The target is a dinitrogenase iron-molybdenum cofactor biosynthesis domain-containing protein from the FCB group: MENKMEKVLYAVPAIGGKLSPHFGHSENFVIVETENNVITKQYSLDPPEHVPGAYPSFLAGKGVNFVIAGGMGQRAVDIFTQNGITVIIGADSIEPNILVKAHLDNLLETGNNSCDSEHHGHEGDHEHHHHN

The starting binder is a nanobody (VHH): QVQLQESGGGLVQAGDSLRLSCAASGRIKPNYAMGWFRQAPGKEREFVAASFRGTKYADSVKGRFTISRNNAKNTVYLQMNSLKPEDTAVYYCVAGPYVTVGLKLSESNADYWGQGTQVTVSS

The predicted pose of the binder on its target:
Amino acid sequence: MENKMEKVLYAVPAIGGKLSPHFGHSENFVIVETENNVITKQYSLDPPEHVPGAYPSFLAGKGVNFVIAGGMGQRAVDIFTQNGITVIIGADSIEPNILVKAHLDNLLETGNNSCDSEHHGHEGDHEHHHHN
Amino acid sequence: QVQLQESGGGLVQAGDSLRLSCAASGRIKPNYAMGWFRQAPGKEREFVAASFRGTKYADSVKGRFTISRNNAKNTVYLQMNSLKPEDTAVYYCVAGPYVTVGLKLSESNADYWGQGTQVTVSS
């Protein structure tokens, strides 16, 4: 009766050992592996090249299922979900293992996406820009 | 490879109830939500409900529809009460990753779609 082990992997963009409040300001990704709702392993990965869109593909290639973030722009959210990764937004900047444990226990509180509020559109961005 | 199969559609009168089922064959990733979209004639496809650890409903169905999920059977259900003619549509079961703000499943991030089951509510 061989069960196929199903790992569930979380990636937490981190700075100073805690979740980075802004996805683009992280130093690394903390990977938290879980099995049967129990954390089994935690380690850091250095991010790949600084090329837009590279992070979701990189994390998907590592088998990541969830990203927990404080704020994240809508374009990044879309690229993550296109790569089969569920995005948890609005988490507090605390230790990654605590965030993952809270999510496993269905206790993780999340707020609105403070980084981009989903305003990427005509009225928000173009009316203010200017470029001077 | 996942295939989704809906069942339970049919013709009913306004005020009646109907329960849709969707069984998944194959492995759905543990981070995927399952849910329902619908498309009425001449209209664009719209979100109806999603389930993962919590549930989310379109405003037009809140209080009347309930989504539930049986993980052991790999099946999601949509209980539809107090049906209205406006609920007439093809209902599609979907599965995909989501964003926790609003438990958003969108057409572009739903990786798996069923063939659809027709629900018709006569006045």

Residues are numbered sequentially along each chain, not by an antibody scheme. All structures and outcomes described here are computed predictions, not experimental observations.

The site centres on the target strand from Thr86 to Ile89, with Val8, Asn65, Phe66, Thr81, Gly84 and His103 nearby. The nanobody's CDR3 runs alongside this strand, its Tyr98 and Thr100 making backbone hydrogen bonds with target Val87. CDR1 lies over the target's Val8, Asn65 and Gly84, while CDR2 reaches Phe66 and His103. Each variant is compared with the parent sequence, the best design up to that point.

N31S+Y98F is predicted to be helpful. In CDR1, Ser31 gives up the hydrogen bonds that Asn31 makes to target Asn65 and Gly84, but still rests against Asn65 and Phe66 and keeps a backbone bond to Thr86. In CDR3, Phe98 lacks the tyrosine hydroxyl yet retains the contacts with target Thr86 and Val87. The pose also shifts, so the gain is hard to assign to either substitution. Both enter the parent sequence.

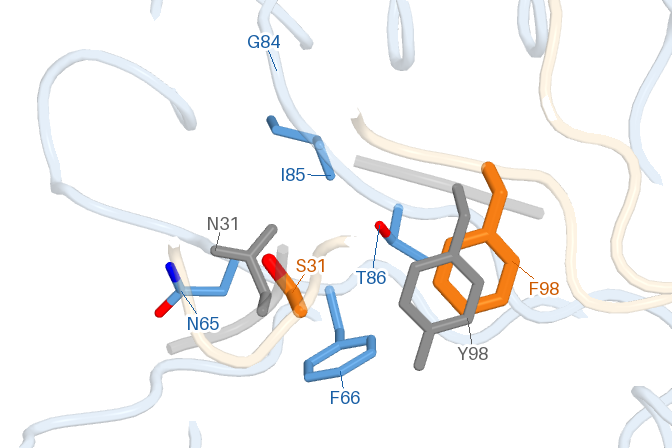
N31S+Y98F near target Asn65, Phe66 and Thr86, with old side chains gray, new ones orange and target residues blue. Here and below, any dashes link polar atoms that lie close in one sampled model; only those that persist from model to model count as bonds in the text.

K29A+P97I is far inferior by the score, and the model cannot place the nanobody reliably. Lys29 of CDR1 only grazes target Asn65 and Gly84, whereas Pro97 of CDR3 nestles against Thr81, Gly84 and Ile85. Proline restricts the backbone, so its removal may loosen the loop just before the strand pairing, although the lysine's loss could also matter.

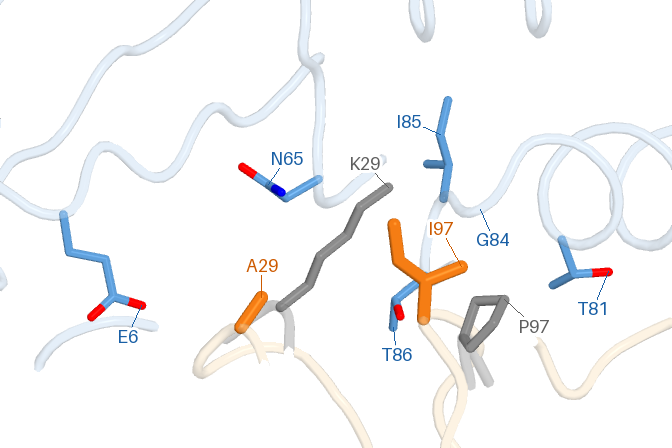
K29A+P97I overlaid on the parent pose, with target Asn65, Thr81, Gly84 and Ile85.

R53L+T100W is predicted to be very harmful, leaving no dependable model of the complex. Arg53 of CDR2 hydrogen-bonds to the backbone of target His103, which a leucine side chain cannot do. Thr100 of CDR3 lies against target Ile88, where tryptophan may be too bulky. Either change could be responsible.

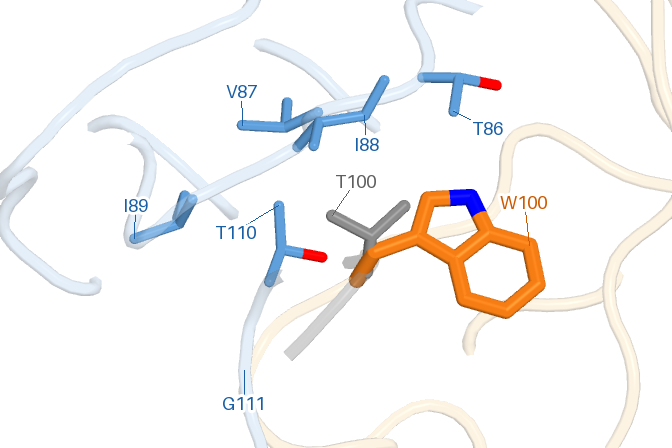
T100W beside target Val87, Ile88 and Ile89.

By the score, V101N+G102Y is superior. Val101 of CDR3 simply leans on target Ile89; Asn101 keeps that contact and adds hydrogen bonds to Thr110 and to the backbone of Ile89 and Gly111. An amide plausibly suits the polar groups at this end of the strand. Neither glycine nor tyrosine at binder position 102 touches the target consistently, though the exchange could affect loop shape. The pair is carried forward.

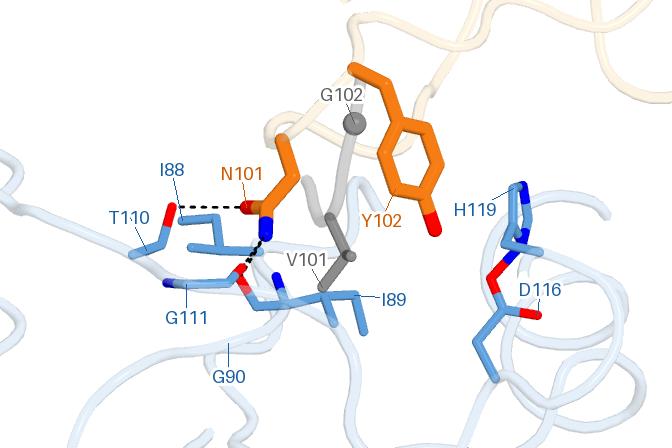
V101N+G102Y with target Ile89, Thr110 and Gly111.

Y32L is predicted to be strongly harmful, and the binding mode becomes uncertain. Tyr32 of CDR1 covers target Gly84. Glycine leaves the backbone exposed to a flat ring, and branched leucine is probably a poor replacement for that shape.

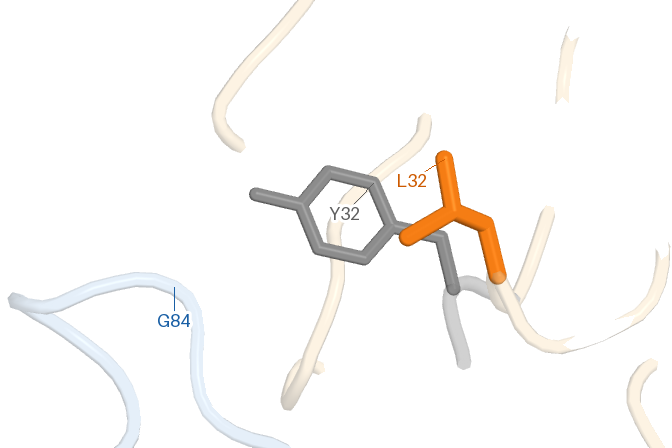
Y32L superimposed on the parent pose at target Gly84.

T100Q is predicted to be helpful. Like threonine, Gln100 of CDR3 pairs with the backbone of target Val87 and lies against Ile88, but it also reaches His103 with a hydrogen bond. A longer, flexible side chain with a polar tip appears to gain a partner without disturbing the strand pairing. Gln100 joins the parent sequence.

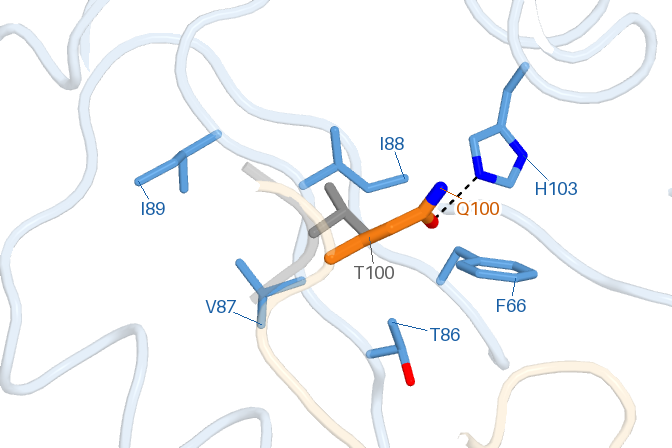
T100Q with target Val87, Ile88 and His103.

P97V+V99T scores as markedly inferior, with no trustworthy placement on the target. In CDR3, it removes the proline that fits against target Thr81, Gly84 and Ile85, and puts a hydroxyl where Val99 brushes Val77, Thr81 and Val87. The result again suggests a need for proline, but added polarity beside the target's valines may contribute.

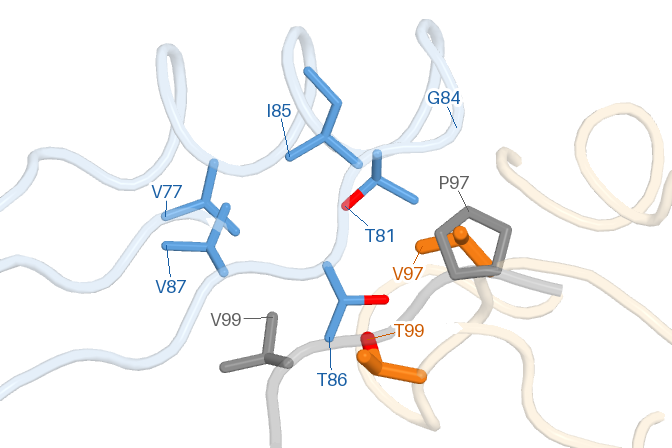
P97V+V99T near target Val77, Thr81, Gly84 and Val87.

F98Y, a return to the starting residue, is predicted to be very harmful. Both CDR3 side chains sit against target Thr86, and the backbone bonds to Thr86 and Val87 persist, so the contacts do not explain the loss. The variant does isolate a preference for phenylalanine in this parent, suggesting that Y98F contributed to the earlier gain.

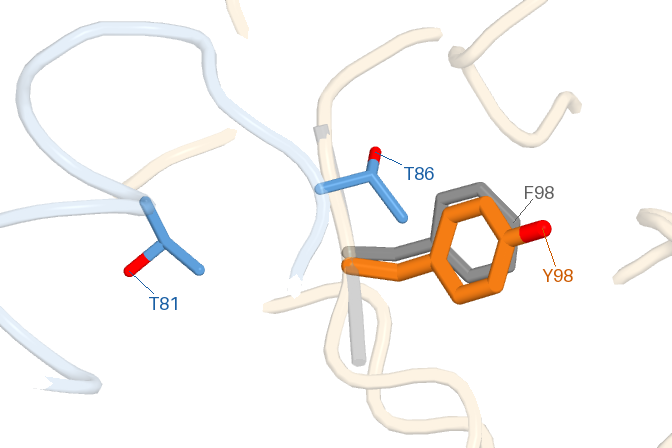
F98Y beside target Thr81 and Thr86.

R27K is predicted to be harmless, with no clear benefit. Arg27 of CDR1 forms a salt bridge with target Glu6 in the starting design, but in the present parent it only skims that residue, as does lysine. Exchanging positive charges at such a marginal contact seems to matter little, and arginine stays.

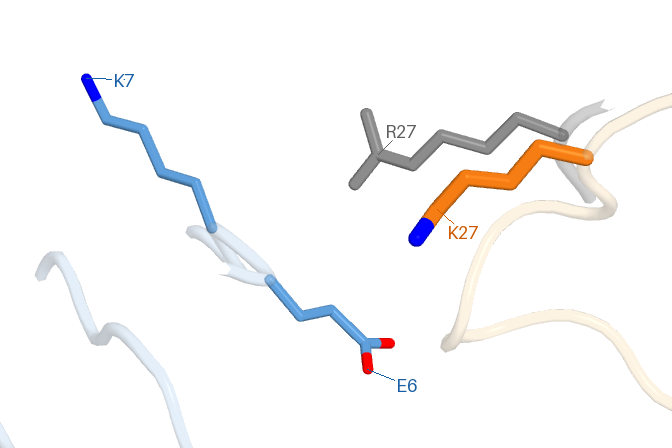
R27K near target Glu6 and Lys7.

R53H+F98L is much inferior by the score. Arg53 of CDR2 hydrogen-bonds to target Asn106 and the backbone of His103, whereas the shorter histidine hardly reaches either. Leu98 in CDR3 preserves the contacts with target Thr86 and Val87. The lost arginine bonds are the visible explanation, but F98Y shows that position 98 can matter even when its contacts look unchanged.

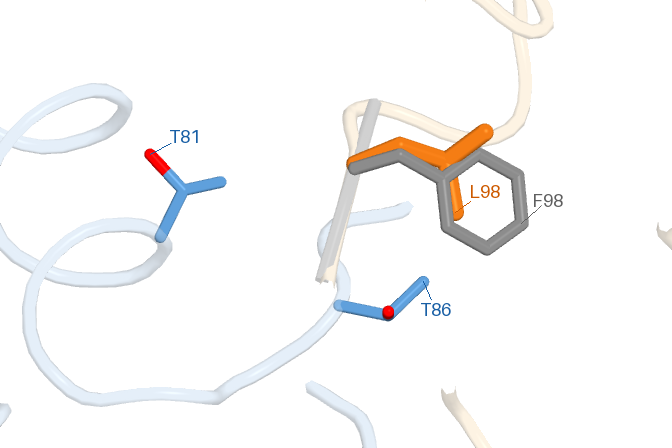
F98L next to target Thr81 and Thr86.

For K29Y+P30K, the predicted effect is severely harmful, and no convincing complex emerges. Pro30 of CDR1 rests on target Glu6 and Val8, while Lys29 has only a glancing contact with Asn65 and Gly84. A lysine at position 30 might seem to complement the target glutamate, but it sacrifices a compact, rigid ring. Its effect cannot be separated from that of the new tyrosine.

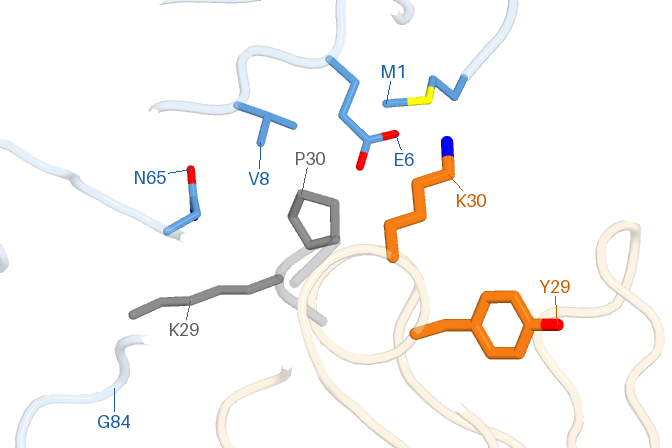
K29Y+P30K overlaid on the parent pose, with target Glu6, Val8, Asn65 and Gly84.

Y32N is inferior by the score. The small amide in CDR1 fails to maintain the tyrosine's contact with target Gly84. Asparagine costs less than leucine did, for no evident reason, but both results fit a preference for a broad aromatic ring.

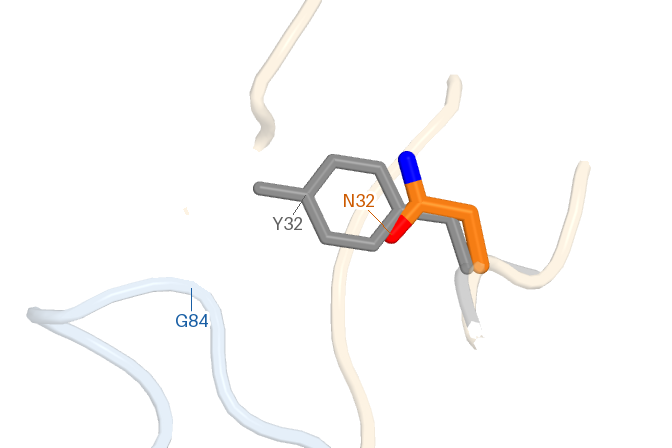
Y32N at target Gly84.

K29R+Y32E is predicted to be highly harmful, and the nanobody's position is left unresolved. Arginine preserves the charge of Lys29 at the edge of CDR1, while glutamate replaces the ring over target Gly84 with a carboxylate. The single substitutions at binder position 32 make the missing tyrosine the likelier cause.

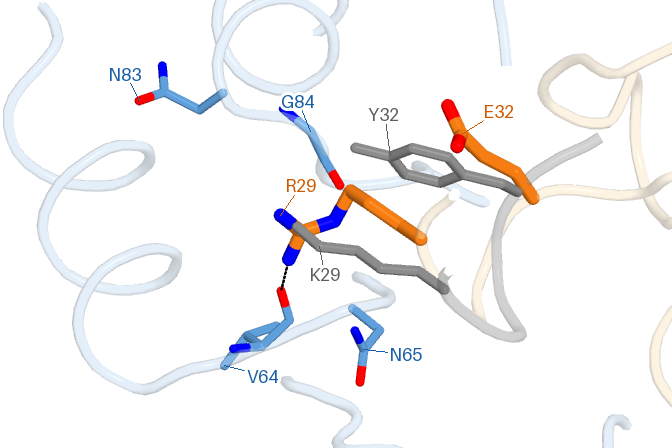
K29R+Y32E near target Asn65, Asn83 and Gly84.

The score rates K29Y+S31I far inferior, again without a reliable pose. Ser31 of CDR1 sits against target Asn65 and Phe66, with its backbone bonded to Thr86, and branched isoleucine may crowd this spot. However, K29Y also appears in an earlier unfavorable pair, so the tyrosine is equally suspect.

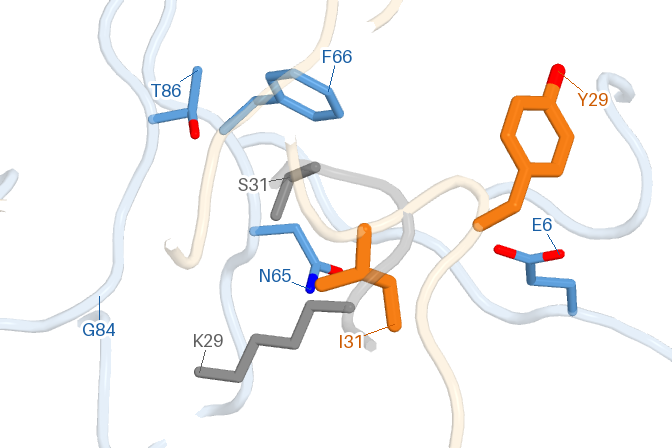
K29Y+S31I superimposed on the parent pose, with target Asn65, Phe66, Gly84 and Thr86.

F98Y+N101V is predicted to be very harmful. In CDR3, Tyr98 keeps the contacts with target Thr86 and Val87, while Val101 touches Ile89 but loses the asparagine's hydrogen bonds to that residue's backbone and to Thr110. The bond from binder Arg53 to target Asn106 also disappears. Since F98Y alone causes a large loss, the cost of N101V remains uncertain.

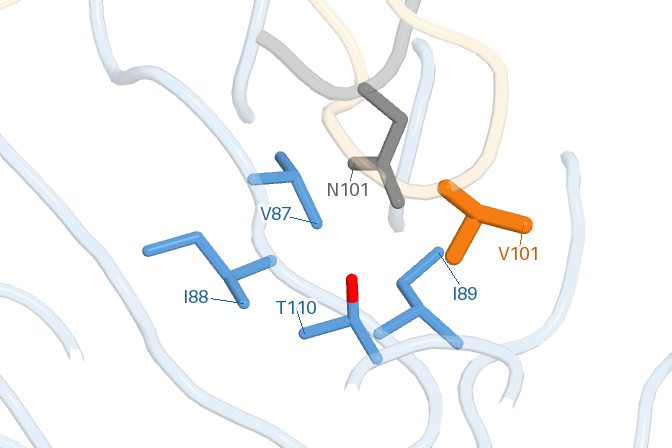
N101V with target Ile88, Ile89 and Thr110.

The best design carries N31S+Y98F+T100Q+V101N+G102Y. It is far superior to the start by the score, and its interface is modelled with confidence.

Its sequence is: QVQLQESGGGLVQAGDSLRLSCAASGRIKPSYAMGWFRQAPGKEREFVAASFRGTKYADSVKGRFTISRNNAKNTVYLQMNSLKPEDTAVYYCVAGPFVQNYLKLSESNADYWGQGTQVTVSS

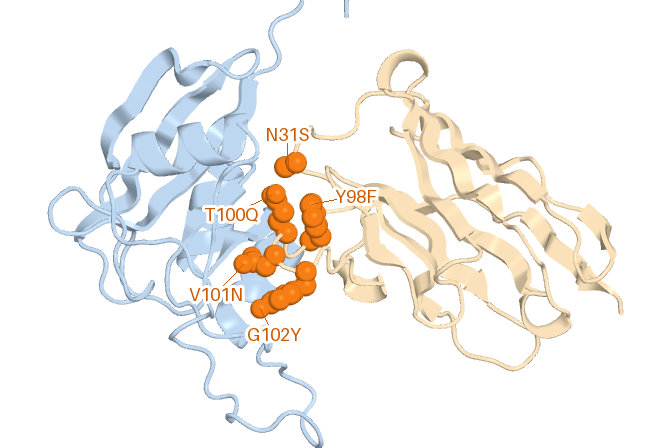
The whole final complex, with the target pale blue, the binder pale orange and side chains that differ from the start as orange spheres.

For this target, the predictions favor a CDR3 that pairs with the strand at Thr86 and Val87, then offers polar side chains to the surroundings. The clearest preferences on the binder are phenylalanine over tyrosine at 98, glutamine at 100 to reach target His103, and tyrosine at 32 to cover target Gly84. Evidence from paired substitutions also supports a small serine at 31, a long hydrogen-bond donor in Arg53, and the amide of Asn101, accompanied by Tyr102. The binder's Phe52 against target Phe66, and its Asn109 against target Thr81, complete the interface but are untested.

Binder position 27 accepts arginine or lysine. The predictions argue against restoring the hydroxyl at 98 or removing the ring at 32 and, less conclusively, against replacing Lys29, Pro30 or Pro97, shortening Arg53, or placing bulky hydrophobic side chains at 31 and 100.